# Mutating a nanobody against a Crp/Fnr family regulator

The target was a Crp/Fnr family transcriptional regulator from Micrococcales, possibly one domain of the full protein. The site lay across several strands, their adjoining loops and a nearby helix.

Target sequence: MDDVTALLAQARADVTAQSTATVAQRVATTLLRLAEKFGQDSSSGATLIQLPLSRTDLAGMTGSTPESVSRVMSQLRKDGIIDSGRRWTAILDGDRLLATVAASA

Starting nanobody (119 residues): EVQLVESGGGVVQPGGSLRLSCAASGSISSIVTTAWYRQAPGKQRELVALIHRNGVTVSADSVKGRFTISRVNAKDTVYLQMNSLRPEDTALYYCYMRQLPPGGETDYWGQGTLVTVSS

A model of the two together, with the target as the first chain:
């Protein structure tokens, strides 16, 4: 079984159990889990996730829509918490991303 | 329209070094991300290294410890110092910049500079 497939199944199950979490909380949680499983840490403290994560993939993992995921990802990028490009996502500030998980809606 | 111009590519022996540079043809304000990508024959384009405007740098595992990205502050010039080059580093290297101007996000790509590592 592919590690990515197992992670996807786990992420979907977790989102279902946390139906009160906001889309931002679910996206941040998902990114942190992907970083833990597939992340490449740098000496600067940033973590690189070299996976081709489409908005549709993230929407499926978070139980939301591609449009909602896109808005959350764009805001995280504007805030300097993450960066992303074709086939990669970087967590630039893990502490602030974790704070997003803990924030109340 | 602003274009990115890469330079510094060439042919080098294994173990050698090259420094790539990239400059914009005009002024680009509010650059958030500057990066180098590469594409080897028959492979997909992949991220090599990036530098964010907050100073954070990220590198792919395949080049970690050998390649260093840097940027000169008051200028939109980015460098990729490539040390301990290997034949598998042979690729077309692309400069990339992402801008956040008022009214939207804009991506800029260079045309690429070829790096060939062979005996």
């Amino acid at each position: 079984m592919d590690d990515v497939t197992a992670l996807l199944a786990q992420a979907r199950a977790d989102v279902t159990a946390q139906s009160t979490a906001t889309v931002a909380q679910r996206v941040a949680t998902t990114l942190l889990r992907l970083a833990e499983k597939f992340g490449q840490d740098s000496s600067s403290g940033a973590t690189l996730i070299q996976l081709p994560l489409s908005r549709t993939d993230l929407a499926g993992m978070t139980g939301s829509t591609p449009e909602s995921v896109s808005r959350v990802m764009s805001q995280l990028r504007k805030d300097g918490i993450i960066d992303s490009g074709r086939r990669w996502t970087a967590i630039l500030d893990g502490d602030r991303l974790l704070a997003t998980v803990a924030a109340s809606a | 329209e602003v274009q990115l111009v890469e330079s510094g590519g060439g042919v080098v022996q294994p173990g050698g070094s090259l420094r790539l540079s990239c400059a914009a043809s005009g002024s680009i304000s509010s650059i958030v991300t500057t990066a180098w990508y590469r594409q080897a024959p028959g492979k997909q384009r992949e991220l090599v290294a990036l530098i964010h405007r907050n100073g954070v740098t990220v590198s792919a595992d395949s080049v970690k410890g050998r390649f260093t990205i840097s940027r000169v502050n008051a200028k939109d010039t980015v460098y990729l110092q490539m040390n301990s080059l290997r034949p598998e580093d042979t690729a077309l290297y692309y400069c990339y910049m992402r801008q956040l101007p008022p009214g939207g996000e804009t991506d800029y790509w260079g045309q690429g500079t070829l790096v060939t590592v062979s005996s």

Numbering is sequential along each chain, without an antibody scheme. All structures were computed, and each mutation's effect was deduced from the modelled interface rather than measured.

Initially, the binder's framework residues Tyr37 and Leu47 and its CDR2 residue Leu50 lay against target Trp88. Binder Thr33 and Arg98 engaged target Asp83, while CDR2 ran alongside target Ser42 and Ser44. Each step mutated the best design so far, called the reference, and was judged against it.

## Step 1: L50T+S59Q+E105A

With L50T+S59Q+E105A, the complex was predicted to form much less readily. In the reference, Leu50 packed against target Trp88, Ser59 in CDR2 grazed target Gln40 and Leu48, and Glu105 in CDR3 formed a salt bridge with target Arg77. Alanine cannot keep that bridge, but the variant could not be placed reliably and no single cause was identifiable.

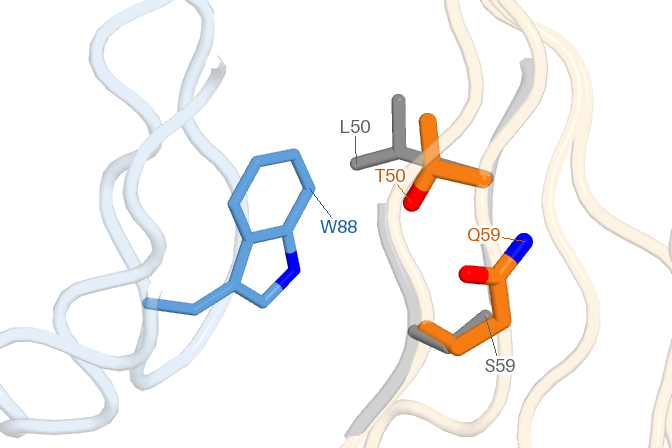
S59Q and L50T laid onto the reference pose with target Trp88, showing old side chains in gray, new ones in orange and target residues in blue. Throughout, dashed lines are the polar contacts of just the one model drawn; the text follows the consensus of the predictions, so the two can differ.

## Step 2: T33S+V56N+E105T

With T33S+V56N+E105T installed, the nanobody was expected to be an inferior binder. Thr33 in CDR1 had hydrogen-bonded to target Asp83, and Val56 in CDR2 had brushed target Ser44, Ala46 and Leu92. Serine kept a hydroxyl, whereas Asn56 added polarity and Thr105 removed the charge facing target Arg77. The pose was too uncertain to separate these effects.

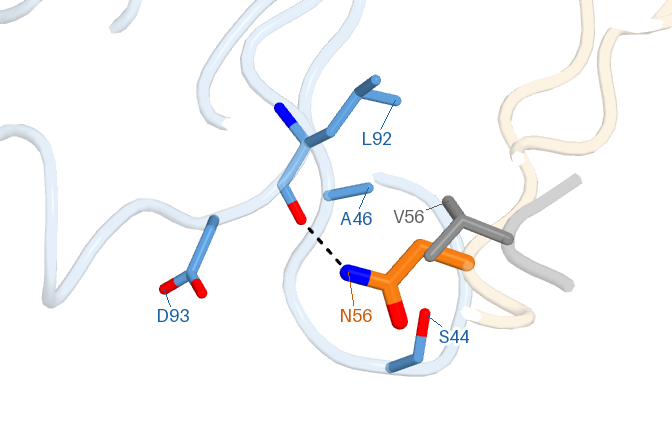
V56N near target Ser44, Ala46, Leu92 and Asp93.

## Step 3: H52R+S59I+R98F

The predicted effect of H52R+S59I+R98F was strongly detrimental. His52 in CDR2 had packed against target Asp83 and Leu92, and Arg98 in CDR3 had formed a salt bridge with that aspartate. Phenylalanine removed the charge, while Arg52 and Ile59 added bulk. Any of these might have contributed, since no dependable pose emerged.

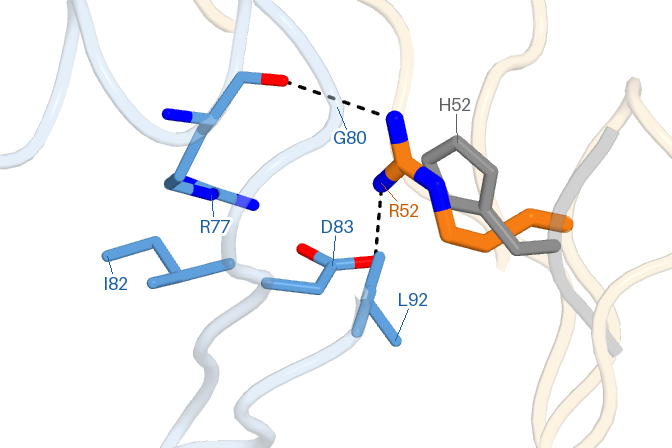
H52R among target Arg77, Gly80, Asp83 and Leu92.

## Step 4: T33N

After T33N, the nanobody was predicted to bind more loosely. Thr33 had both touched and hydrogen-bonded to target Asp83, and the variant's placement was uncertain. Asparagine can also donate hydrogen bonds, so the loss suggested that the reach and shape of the donor mattered.

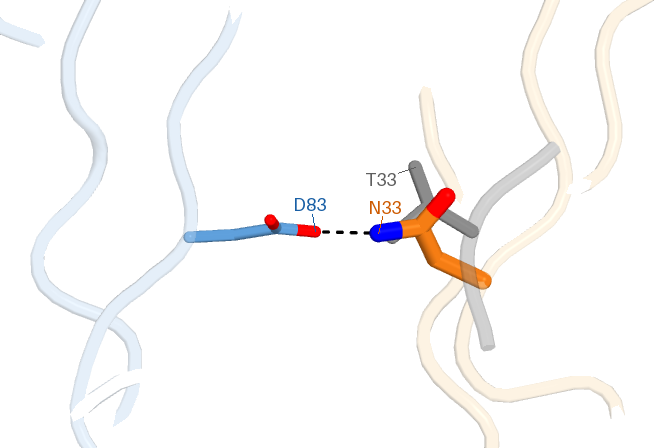
T33N beside target Asp83.

## Step 5: L50M+N54T+V58Y

Modelled engagement of the target by the L50M+N54T+V58Y variant waned sharply. All three positions were in CDR2: Leu50 had rested on target Trp88, Asn54 had skimmed target Gly80 and Leu92, and Val58 had packed against target Leu48. Tyrosine may have been too large for valine's place, although the model gave no trustworthy complex to confirm this.

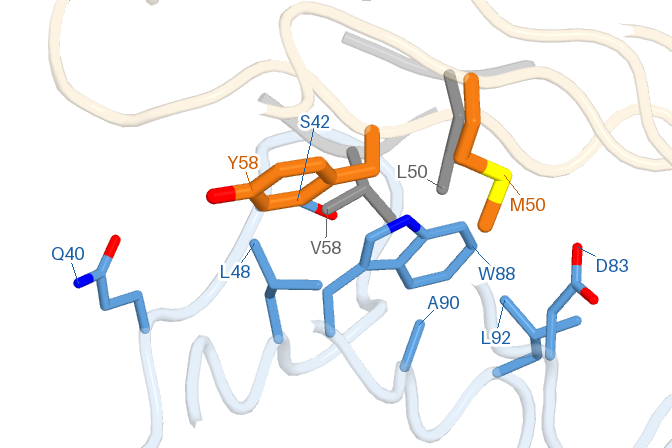
V58Y and L50M with target Leu48, Trp88, Ala90 and Leu92.

## Step 6: S59N+R98L+E105Y

Compared with the reference, S59N+R98L+E105Y was predicted to reduce affinity greatly. Ser59 had made only glancing contact, but Arg98 and Glu105 had formed salt bridges with target Asp83 and Arg77, respectively. Neutralizing both CDR3 charges was a plausible cause, though the binding mode was unresolved and Asn59 could not be excluded.

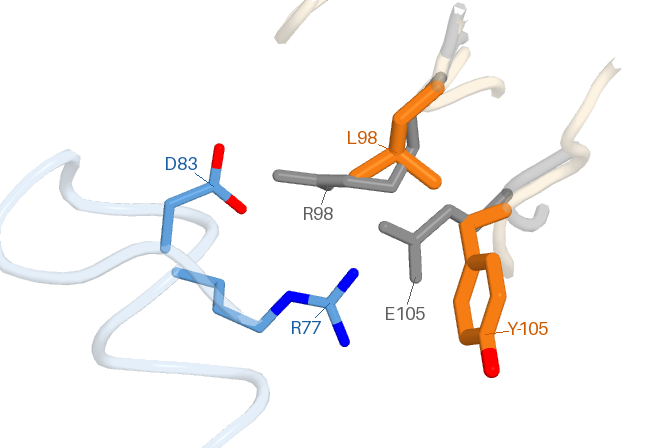
E105Y and R98L laid onto the reference pose near target Arg77 and Asp83.

## Step 7: L50T

With L50T alone, the complex was predicted to form much more readily. Threonine still packed against target Trp88, which binder Thr33 now reached as well, and binder Tyr37 gained packing and a hydrogen bond to the backbone at target Arg86. Binder Asp61 lost its packing on target Gln40, and Arg98 lost its salt bridge.

The smaller side chain probably let the surfaces settle together differently. The result also implicated S59Q, E105A or their combination with L50T in the loss at step 1. This variant became the reference.

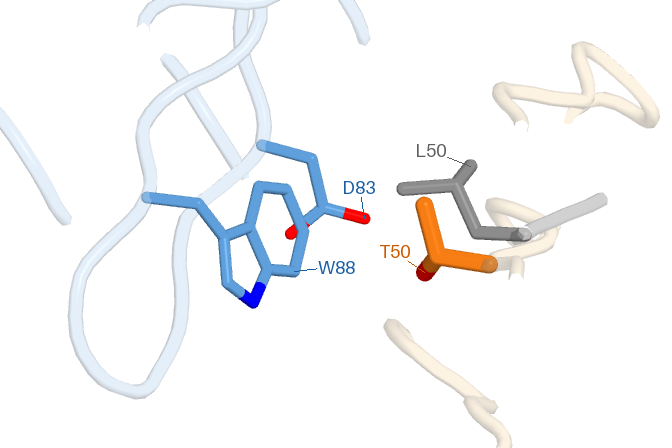
L50T beside target Asp83 and Trp88.

## Step 8: T50L+R53E

With T50L+R53E installed, the nanobody was expected to be a poorer binder. Leucine still touched target Trp88, but the contact changes of step 7 were reversed. Arg53 in CDR2 had hydrogen-bonded to the backbone of target Lys78, whereas glutamate made no lasting contact. A carboxylate cannot replace arginine as a donor, so both mutations may have contributed.

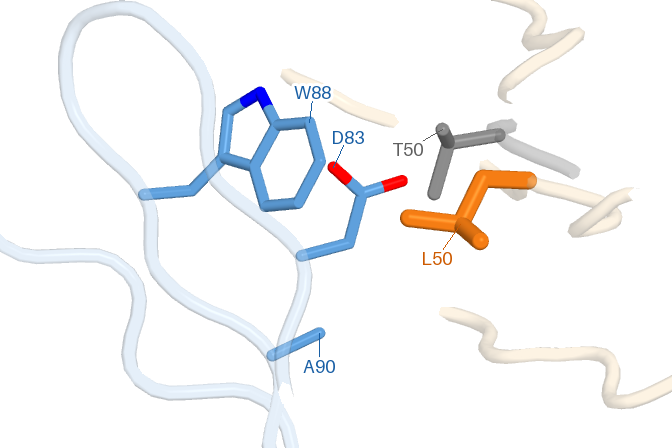
T50L near target Asp83, Trp88 and Ala90.

## Step 9: V32F+R53Y+N54L

The computed effect of V32F+R53Y+N54L was highly unfavorable. Val32 in CDR1 had lightly touched target Arg77 and Asp83, while Arg53 and Asn54 had hydrogen-bonded to the target backbone at Lys78 and Gly80. Leucine has no side-chain donor, and the aromatic rings may have fitted poorly, but the complex could not be modelled with confidence.

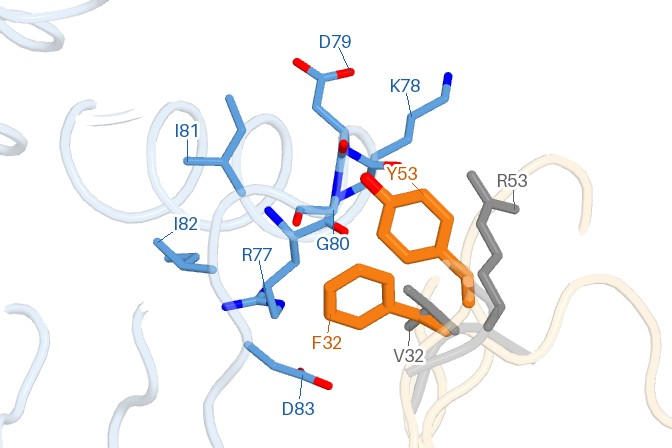
R53Y and V32F laid onto the reference pose near target Arg77, Lys78, Gly80 and Asp83.

## Step 10: T33S+S59L

After T33S+S59L, the nanobody was predicted to bind more tightly. Ser33 kept the hydrogen bond to target Asp83 but gave up threonine's packing. Where Ser59 had scarcely reached target Leu48, Leu59 packed against target Ser43 and hydrogen-bonded through its backbone to target Ser42. Binder Thr57 gained hydrogen bonds to target Ser43 and Ser44, while Tyr37 lost its Arg86 contacts and its packing on Trp88.

Closer pairing of CDR2 with this serine-rich stretch may have outweighed the losses, although neither mutation was tested alone. Both entered the reference.

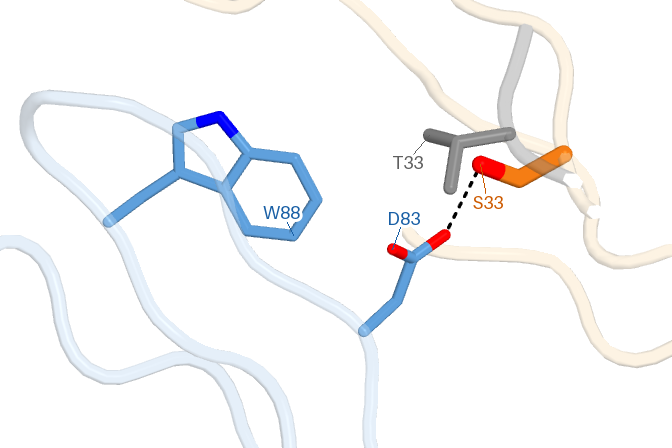
T33S beside target Asp83 and Trp88.

## Step 11: S33D+N54E+V58E

Predicted engagement by the S33D+N54E+V58E variant fell steeply, and no reliable pose remained. Asp33 replaced a hydrogen-bond donor to target Asp83 with a like charge. Glu54 removed the amide that had bonded to the backbone of target Gly80, and Glu58 put charge where valine had packed against target Leu48 and Ala90. Each was a plausible mismatch.

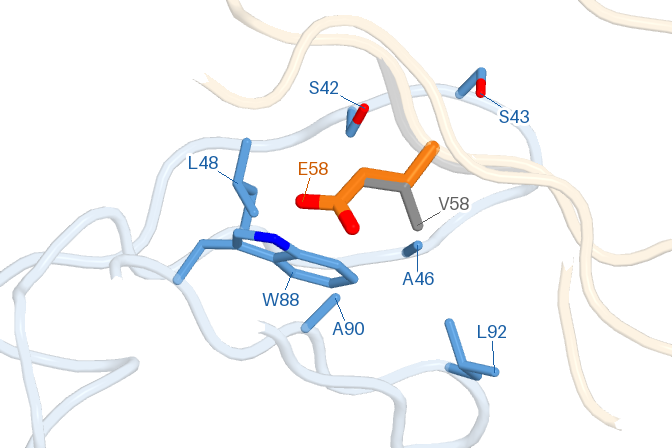
V58E laid onto the reference pose near target Leu48, Trp88, Ala90 and Leu92.

## Step 12: V32I+T50L

Relative to the reference, V32I+T50L was predicted to lower affinity substantially. Ile32, like valine, only grazed target Arg77, and Leu50 still lay on target Trp88. However, binder His52 and Arg53 lost their hydrogen bonds to the target backbone at Arg77 and Lys78, and His52 stopped packing on Gly80. Taken with step 7, this suggested that leucine held CDR2 in a poorer position.

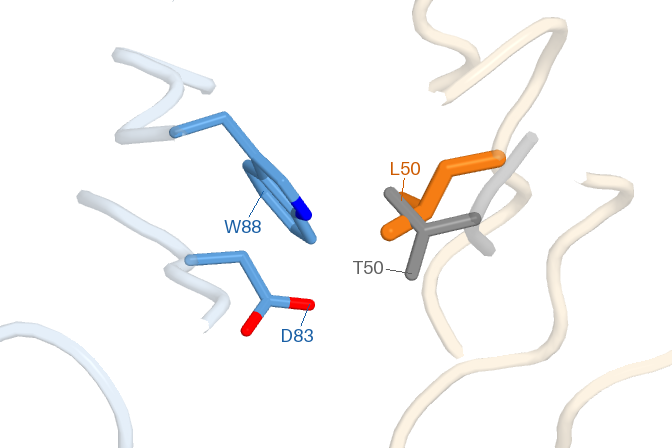
T50L beside target Asp83 and Trp88.

## Step 13: R53K+L59R

With R53K+L59R, the complex was expected to form far less readily. Lys53 kept the positive charge but lost arginine's bond to the backbone of target Lys78. Arg59 hydrogen-bonded to target Ser43, yet leucine's packing and backbone bond disappeared, as did binder Thr57's bonds to target Ser43 and Ser44. The new polar contact apparently could not compensate for loosening both ends of CDR2.

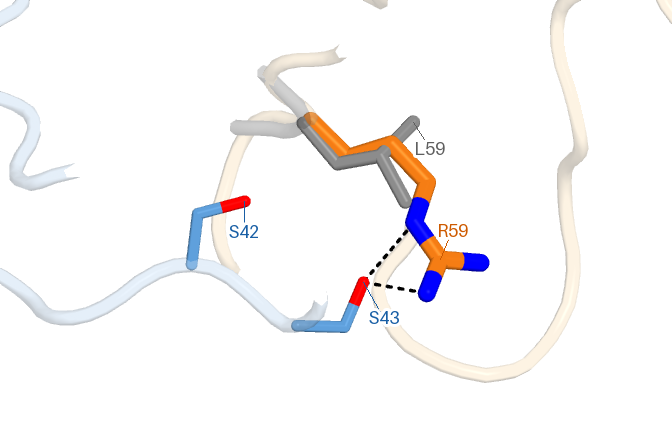
L59R beside target Ser42 and Ser43.

## Step 14: L100Q

With L100Q installed, the nanobody was predicted to be a weaker binder. Leu100 in CDR3 had packed against target Lys78, which glutamine hardly reached. Binder Arg53 and Arg98 lost hydrogen bonds to the target backbone at Lys78 and Ser84, and Leu59 lost its packing on target Ser43. In this background, leucine's contact seemed to steady the wider interface.

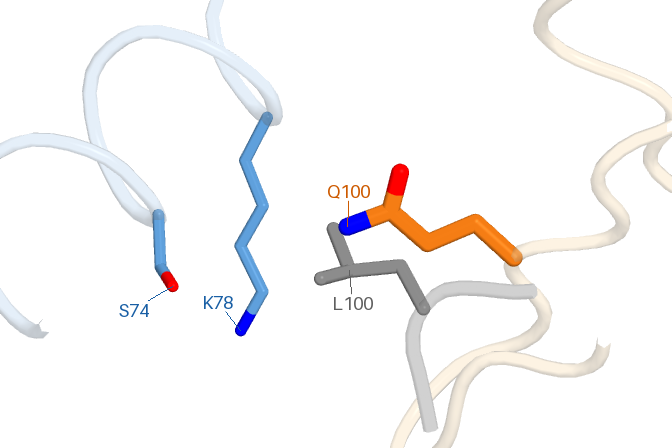
L100Q near target Ser74 and Lys78.

## Step 15: V58L

The modelled effect of V58L was severely detrimental. Val58 had fitted against target Leu48 and Ala90, and the leucine variant had no well-defined placement. Because both residues are hydrophobic, the likely fault was leucine's greater length or different branching.

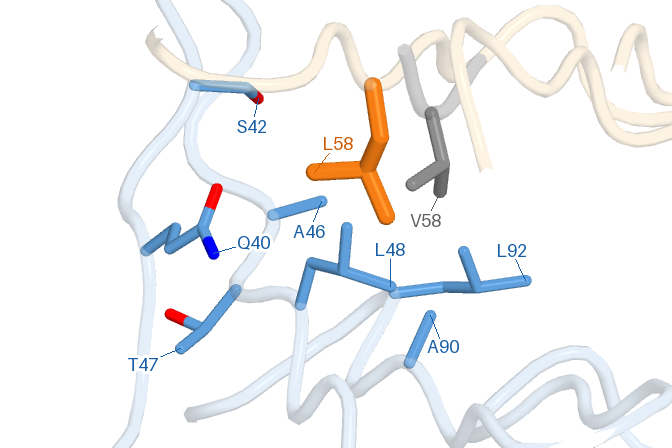
V58L among target Ala46, Leu48, Ala90 and Leu92.

## Step 16: V32I+T34M+L100Q

After V32I+T34M+L100Q, tighter binding was predicted. Ile32 packed against target Arg77, which valine had only brushed, and Gln100 retained packing on target Lys78. Position 34 in CDR1 made no steady target contact as either threonine or methionine.

V32I and L100Q had each appeared in a losing variant, so context evidently mattered. Met34 might have adjusted the loops from within, but the contacts did not establish this. All three mutations passed into the reference.

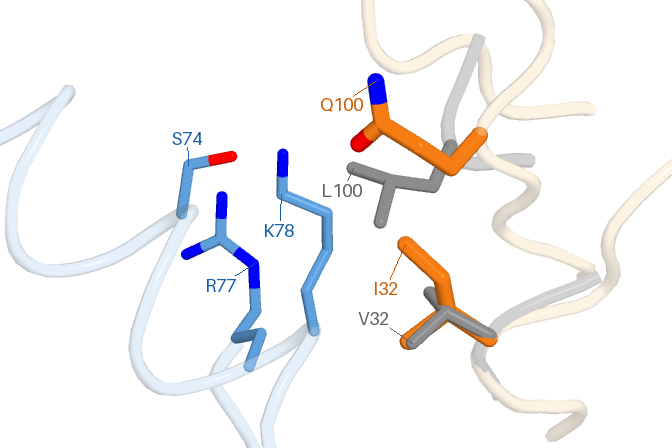
L100Q and V32I with target Ser74, Arg77 and Lys78.

## Step 17: H52F

Computed engagement by the H52F variant dropped markedly, leaving its pose in doubt. His52 had packed against target Gly80 and Leu92 while hydrogen-bonding to the backbone of target Arg77. Phenylalanine offered a larger ring without nitrogen, so the position probably required histidine's compact shape, its polar group or both.

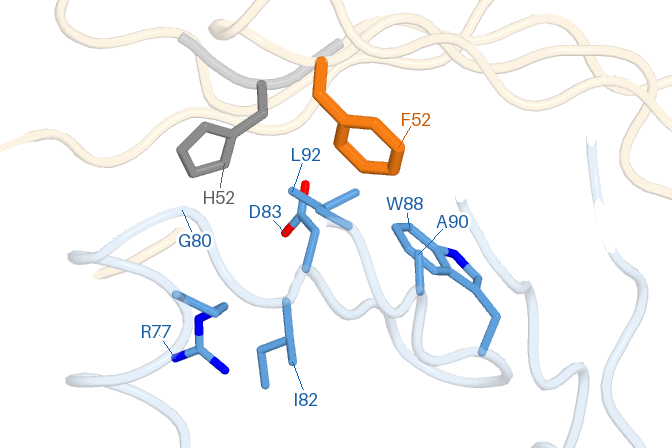
H52F among target Arg77, Gly80, Asp83 and Leu92.

## Step 18: S33D+L59V

Compared with the reference, S33D+L59V was predicted to weaken affinity greatly. Aspartate again replaced the hydroxyl facing target Asp83, and valine shortened the side chain that had packed against target Ser43. Charge repulsion would fit both this result and step 11, but without a credible pose or separate tests it remained an inference.

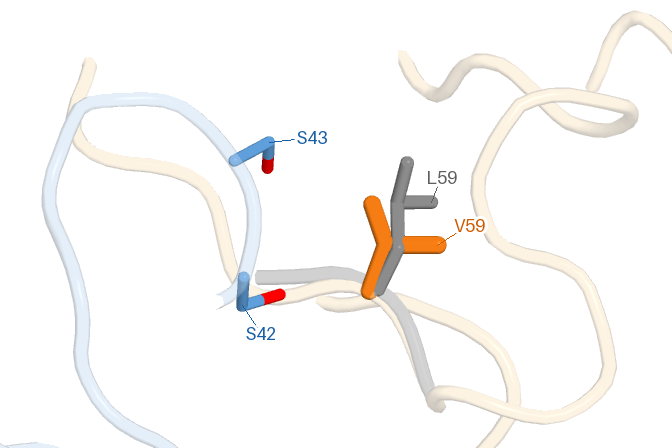
L59V laid onto the reference pose beside target Ser42 and Ser43.

## The resulting design

The best design was that of step 16, carrying V32I+T33S+T34M+L50T+S59L+L100Q. Its interface was modelled with confidence, and its predicted binding was far better than that of the starting nanobody.

Final sequence: EVQLVESGGGVVQPGGSLRLSCAASGSISSIISMAWYRQAPGKQRELVATIHRNGVTVLADSVKGRFTISRVNAKDTVYLQMNSLRPEDTALYYCYMRQQPPGGETDYWGQGTLVTVSS

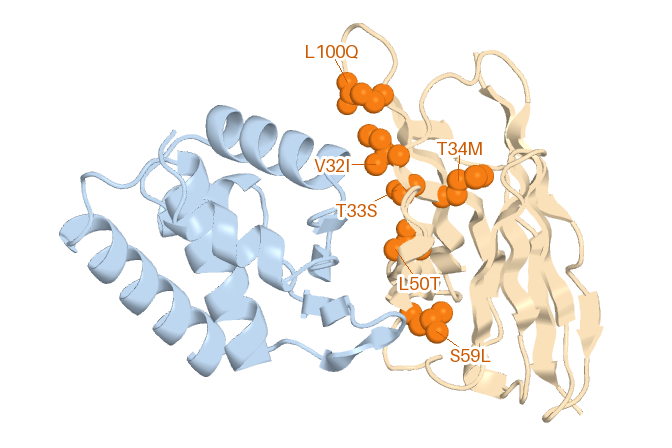
The final complex, with the target in pale blue, the binder in pale orange and side chains that differ from the start as orange spheres.

## What the target wants from a binder

The predictions favored small hydroxyl side chains around target Asp83 and Trp88. In the final model, binder Ser33 and Thr50 both hydrogen-bonded to Asp83, while Thr50, Tyr37 and Leu47 engaged Trp88. Threonine in place of leucine at position 50 was the only gain traced to a single mutation.

CDR2 carried much of the interface. The favored residues were His52, Arg53 and Asn54, which hydrogen-bonded to the target backbone, a compact Val58 against target Leu48 and Ala90, and Thr57 and Leu59 along target Ser42 to Ser44. Around the target helix, binder Ile32 and Gln100 supplied packing, though their benefit appeared only together with Met34. Binder Arg98 and Glu105 paired with target Asp83 and Arg77, and every variant that replaced either fared worse, always alongside other mutations.

The clearest predicted liabilities were leucine at binder position 50, asparagine at 33, phenylalanine at 52, leucine at 58, and glutamine at 100 when introduced alone. Combined mutations also argued against acidic residues at 33, 53, 54 and 58. Overall, the models favored close steric fit and well-placed hydrogen bonds, and even seemingly conservative replacements could disrupt them.